Researcher: The target is a GNAT family acetyltransferase from Actinomycetes, and the site is a stretch of its strands with neighbouring helices and loops.

The target sequence is MSFDALVHDPALDPLSMLLVDDGTVVAALDILHKTVDHAGNTFRVGGLSTVVTRKELRGHGYGLRLVTAARAAMAELDLALFTCDRPLQPFYERAGFRVLPGTTLIGGTPDDPFPSDQPGFDKVTMAAFFSESARQTAGTFEHSRIALHPGPIDKLW

The starting minibinder, 67 residues long, is MKIIKENGKKIAILDFLNIKGEDGDITLEEFLKLVKKYKGDPSKAIQYLIKKGWEPLNYKEFIKEDE

How do they meet?

Modeller: All structures and outcomes here come from structure prediction, not measurement. The binder's second strand pairs with target S16 to V20, its third strand and following loop run along target V51 to T53, and its helices cover the surface between.

Researcher: The first candidate has F16H, D23Q and S43R. Binder F16 rests on target L19, Y62 and R65, binder D23 has no stable contact, and S43 meets target V7 and D30. What happens?

Modeller: Predicted binding is reduced, so the starting design stays. No reliable pose emerges. Histidine may be too polar or arginine too bulky, but their effects cannot be separated.

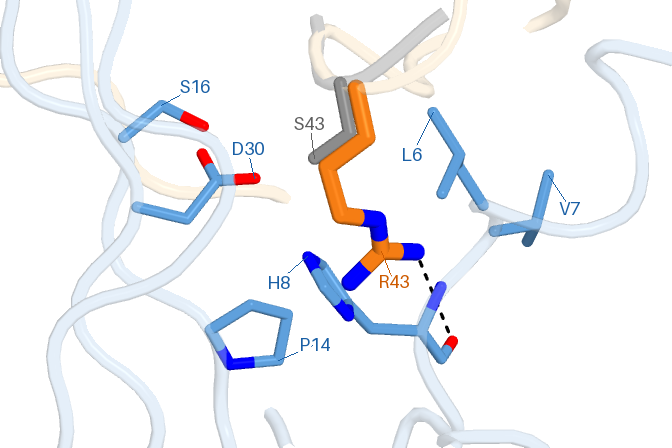
S43R, with the old side chain gray and the new one orange, near target V7, S16 and D30 in blue. Each close-up shows one of several predicted models, with close polar atoms joined by dashes; the description keeps to bonds found in a majority of the models.

Researcher: What about F16I, W54F and N58I? Besides F16 on target L19, Y62 and R65, this involves W54, covering target V25 to A27 and V52 to R54, and N58, hydrogen-bonded to the backbone of target L48 and V51.

Modeller: Predicted binding is improved, making this the best design so far. I16 retains target L19 and Y62, F54 keeps most of tryptophan's contacts, and I58 lies against target L48 and V51 while pairing backbones with D85. That nonpolar patch plausibly prefers isoleucine, though any of the substitutions could contribute.

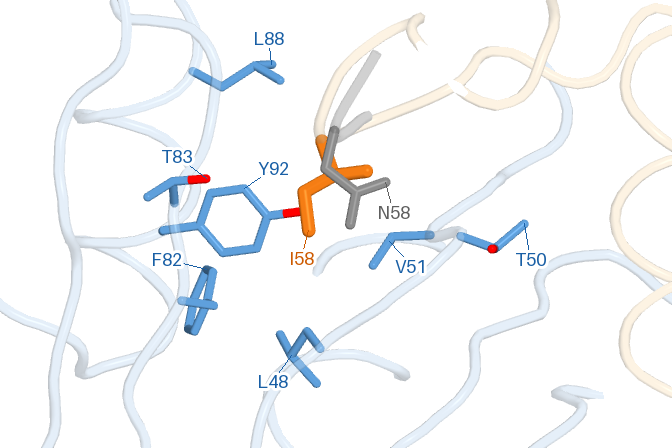
N58I among target L48, V51, F82 and L88.

Researcher: And L49A, F54S and F62W? L49 touches target V52, F54 bridges the target strands at V25 and V52, and F62 meets target D154.

Modeller: Computed binding goes down sharply, and the candidate is dropped. Its placement is uncertain, but shrinking two side chains around target V52 probably removes hydrophobic cover.

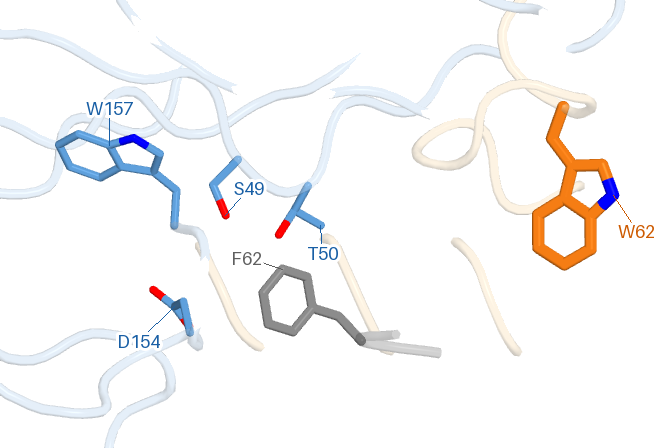
F62W, overlaid on the earlier design's pose, near target S49, D154 and W157.

Researcher: What do L28E and K39I do? L28 sits against target V20 and bonds to the G23 backbone; K39 grazes target F3.

Modeller: They are predicted to be very harmful and are not kept. There is no dependable pose, though a charge beside nonpolar target V20 is a likely cost.

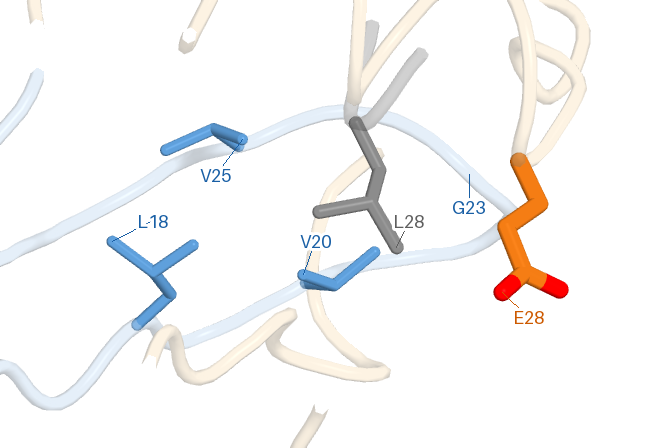
L28E, overlaid on the earlier design's pose, near target L18, V20 and V25.

Researcher: Consider I19R and Y59N. I19 only brushes target D21 and R58, while Y59 leans on target K123.

Modeller: This is a better predicted binder, and both carry forward. R19 touches target L57 and bonds through its backbone to D21, despite the like charge of target R54 nearby. N59 hydrogen-bonds to target K123 and the T83 backbone. The added polar bonds may explain the gain.

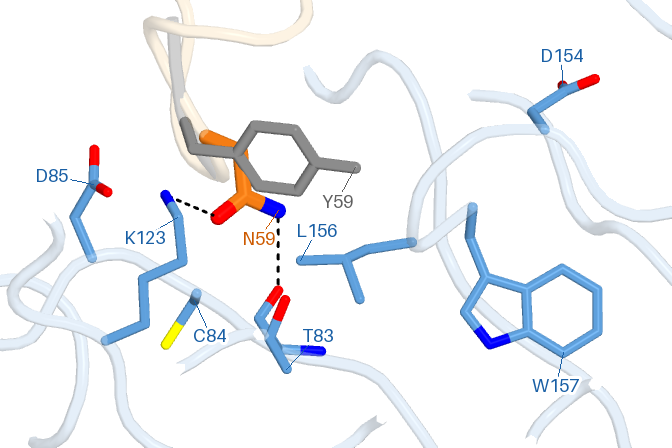
Y59N beside target T83, D85 and K123.

Researcher: How do K44P and F54M fare? K44 contacts target V7, and F54 spans target V25, V26 and V52 to R54.

Modeller: The candidate scores below the best design so far. Both positions keep their partners, but binder D41 loses target L6 and V7. Proline may disturb the start of the second helix, and methionine may fit less snugly than a ring.

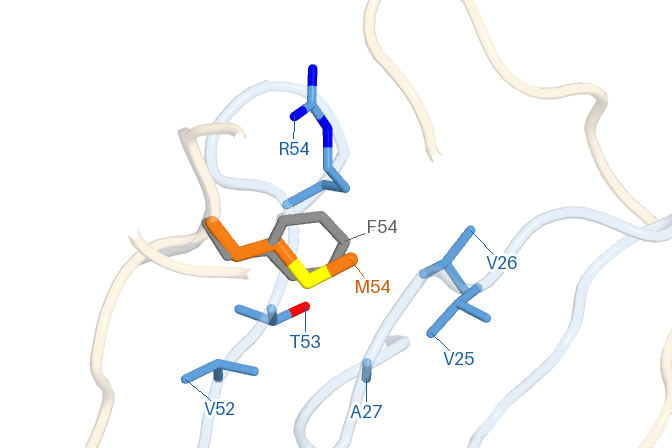
F54M against target V25, V26, V52 and R54.

Researcher: What of L28T, I46T and F62L? L28 touches target V20; I46 covers target L18, A28, L29 and T50; F62 lies among target F114, F121, K123, K155 and L156.

Modeller: Predicted binding is reduced, so none is kept. T28 loses target V20, T46 loses target L18 and L29, and L62 retains only target F114 and L156. Thinner hydrophobic packing is the likely cause.

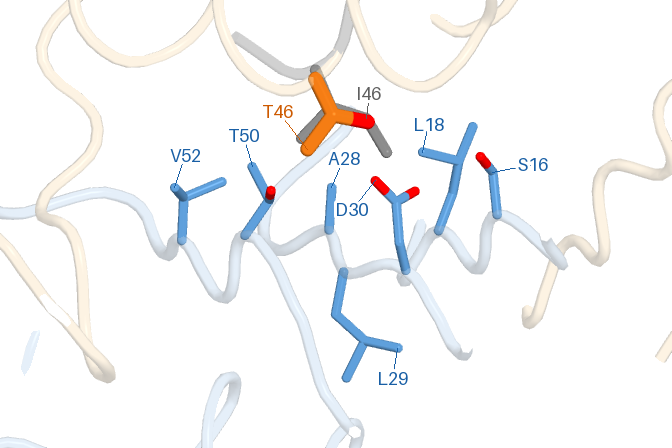
I46T near target L18, A28, L29 and T50.

Researcher: And R19F with N59S? R19 meets target D21 and L57, and N59 bonds to target T83 and K123.

Modeller: Computed binding goes down, and R19 and N59 stay. F19 trades target L57 for H60, while S59 keeps only the bond to target K123. Serine may be too short to bridge both partners.

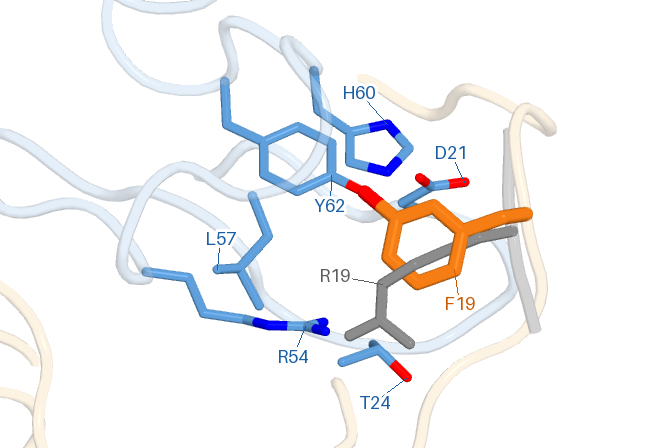
R19F near target D21, L57 and H60.

Researcher: Take S43K, I46K and I58S. S43 bonds to target D30, I46 covers target A28 and its neighbours, and I58 nestles among target L48, V51, F82 and C84.

Modeller: That is a far poorer predicted binder, and it is discarded. The binder shifts, S58 leaves its nonpolar patch, and contacts with target V7 fall away. K46 forms a salt bridge with target D30, which apparently cannot repay the lost packing.

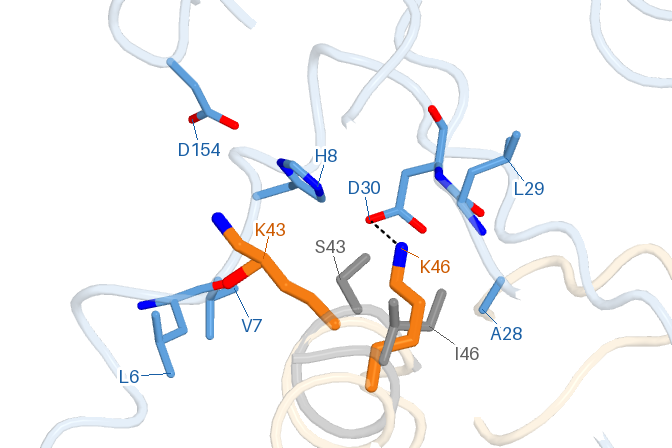
I46K and S43K near target V7, A28, L29 and D30.

Researcher: What follows from I50Y and E55R? I50 touches target V52; E55 pairs backbones with target T53 and lies against target K55.

Modeller: Predicted binding is greatly reduced, so neither stays. Those contacts persist, but I46 loses target L29 and T50, and binder L57 loses its bond to target Y92. Tyrosine may crowd the helix, and arginine may repel target K55.

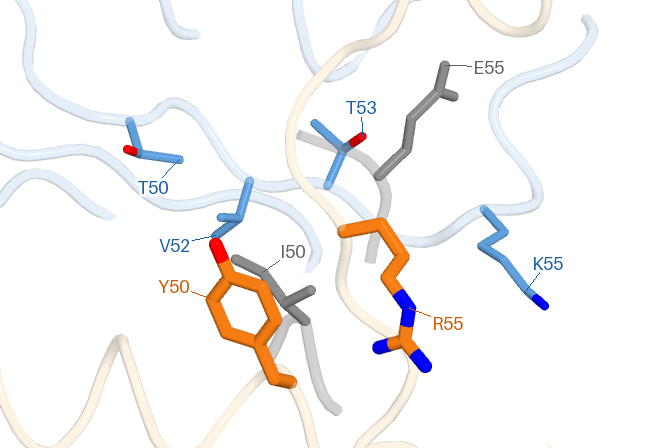
E55R and I50Y beside target V52, T53 and K55.

Researcher: How about Q47N and F54Y? Q47 rests on target V7, and F54 bridges target V25 and V52.

Modeller: The pair is predicted to be harmful and is set aside. N47 hardly reaches target V7, and Y54 hydrogen-bonds to the target V25 backbone in place of packing there. Lost nonpolar contact may outweigh the new bond.

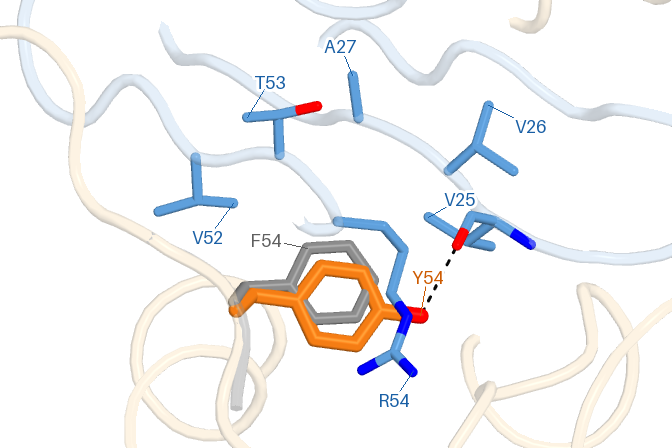
F54Y against target V25, V26, V52 and R54.

Researcher: And K39G with I63F? Neither old residue has a lasting target contact.

Modeller: Computed binding goes up, and both are adopted. G39 makes no stable contact, while F63 and I58 now reach target T50, although bonds to the target T83 and D85 backbones disappear. The ring may add buried surface, or glycine may ease its loop.

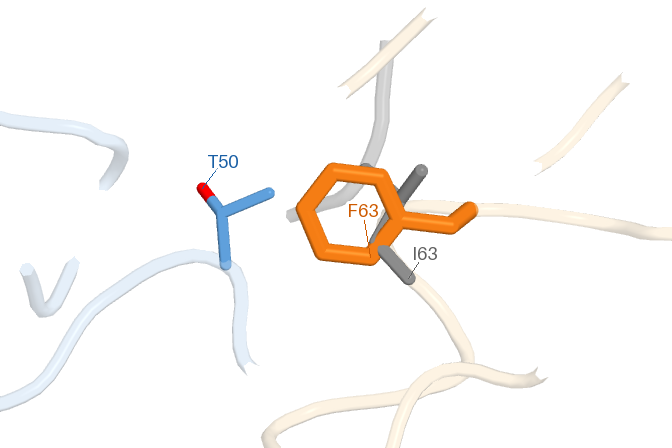
I63F beside target T50.

Researcher: What about L14F and L49H? L14 pairs with the target strand and touches its L19; L49 skims target V25, A28 and V52.

Modeller: The candidate scores far below the best design so far. F14 keeps the backbone pairing but swaps target L19 for M17 and A69, and H49 only grazes target V25. A bulky ring or partly buried histidine could be responsible, but the contacts do not explain so large a drop.

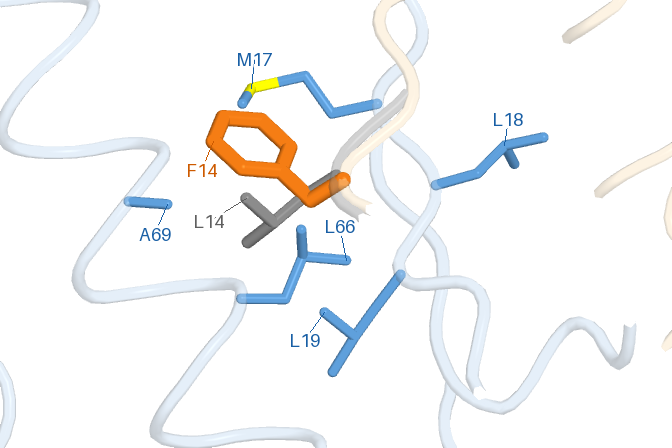
L14F among target M17, L19 and A69.

Researcher: Consider K9R and D15E. K9 lies on target L6, and D15 just brushes target V20.

Modeller: They are predicted to be helpful, and both carry forward. R9 touches target P14, hydrogen-bonds to S16 and forms a salt bridge with D30, while E15 remains marginal. Arginine's ability to engage several polar partners is the likelier reason, though it is not tested alone.

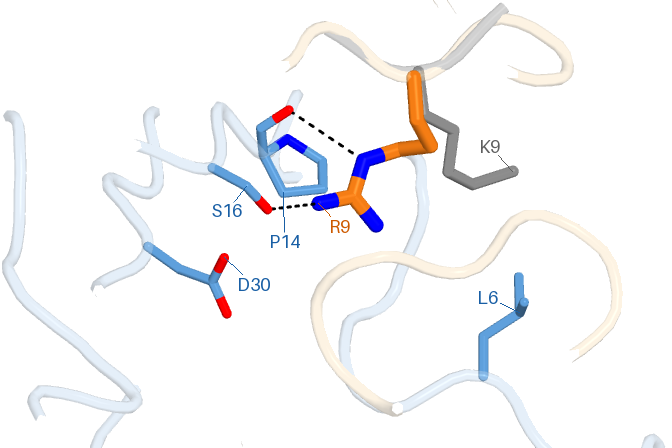
K9R near target L6, P14, S16 and D30.

Researcher: What do P56V and F62K change? P56 skims target V51 and V52; F62 rests on target F114, K155 and L156.

Modeller: Predicted binding is essentially unchanged, so the best design so far stands. V56 stays peripheral, and K62 hydrogen-bonds to target S49 and the W157 backbone, perhaps offsetting the lost aromatic packing.

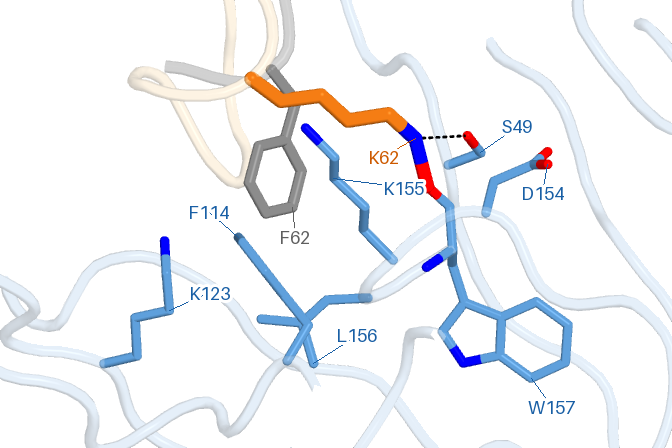
F62K near target S49, F114 and W157.

Researcher: And K10N, I13P and R19K? K10 pairs backbones with target S16, I13 touches target V20, and R19 meets target D21 and L57.

Modeller: This poorer predicted binder is not kept. The backbone bonds of positions 10 and 19 survive, but P13 scarcely reaches target V20 and K19 loses target L57. Proline probably also strains the pairing strand.

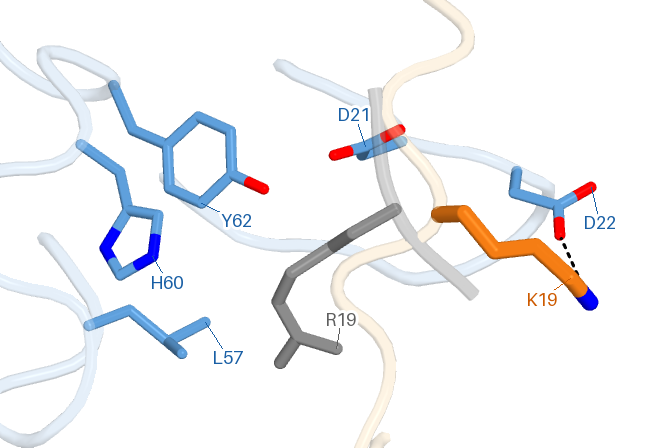
R19K near target D21, D22 and L57.

Researcher: How do E15A, L57A and F62Y fare? E15 grazes target V20, binder L57 fits against target V51, T53 and F91, and F62 contacts target F114, K155 and L156.

Modeller: Computed binding goes down, and all are dropped. A57 keeps its backbone bonds but loses target T53 and F91. A15 stays marginal and Y62 adds a bond to the target L156 backbone, so the missing leucine bulk is the likeliest cost.

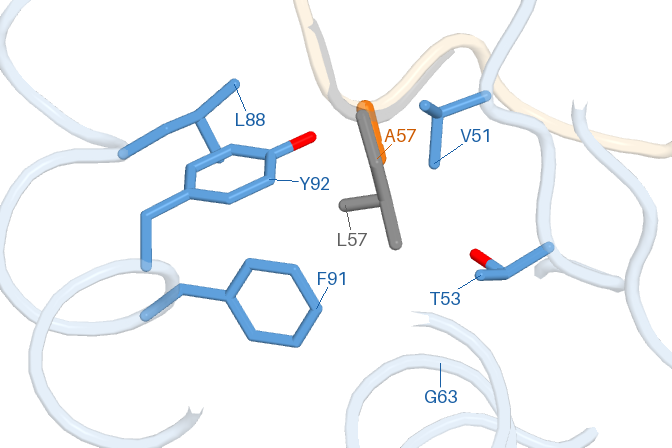
L57A among target V51, T53, F91 and Y92.

Researcher: What about K2R with F62K? K2 has no regular partner, and F62 again starts on target F114, K155 and L156.

Modeller: The pair is predicted to be harmless, but brings no clear gain and is not adopted. R2 finds no partner, and K62 again bonds to target S49 and W157, suggesting that position 62 accepts either chemistry.

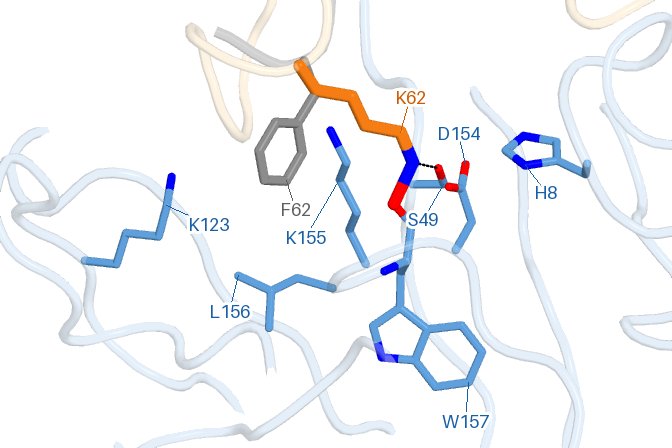
F62K near target S49, K155, L156 and W157.

Researcher: Which design is best overall?

Modeller: The one carrying K9R, D15E, F16I, I19R, K39G, W54F, N58I, Y59N and I63F. It is a far better predicted binder than the start, with a confidently modelled interface.

Its sequence is MKIIKENGRKIAILEILNRKGEDGDITLEEFLKLVKKYGGDPSKAIQYLIKKGFEPLINKEFFKEDE

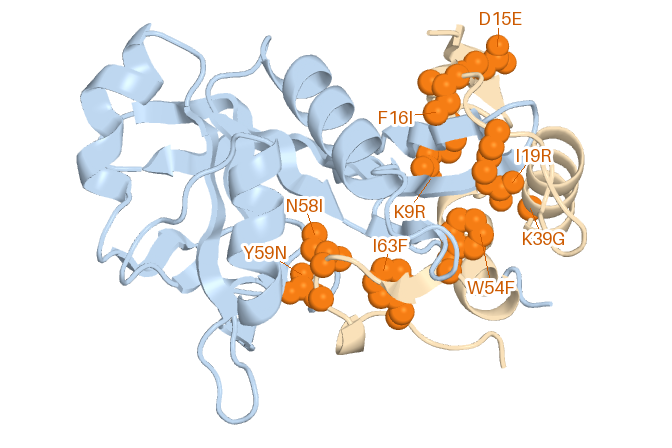
The final complex, with the target pale blue, the binder pale orange and side chains that differ from the start as orange spheres.

Researcher: What does this target want from a binder?

Modeller: The predictions favor backbone pairing along target S16 to D22 and V51 to K55, backed by fitted hydrophobic side chains. That means binder L14 and I16 on target L19, L28 on target V20, I46 on target A28, F54 between target V25 and V52, binder L57 and I58 around target V51, and F63 on target T50. At the edges they favor polar groups with several partners: R9 for target S16 and D30, and N59 for target T83 and K123. Binder position 62 takes phenylalanine or lysine.

They disfavor shrinking the hydrophobic anchors or making them polar, proline at binder 13 or 44, and extra bulk at 14, 43 or 50, and a new hydrogen bond or salt bridge does not reliably repay lost packing. Because the substitutions come in groups, each single-position preference remains an inference.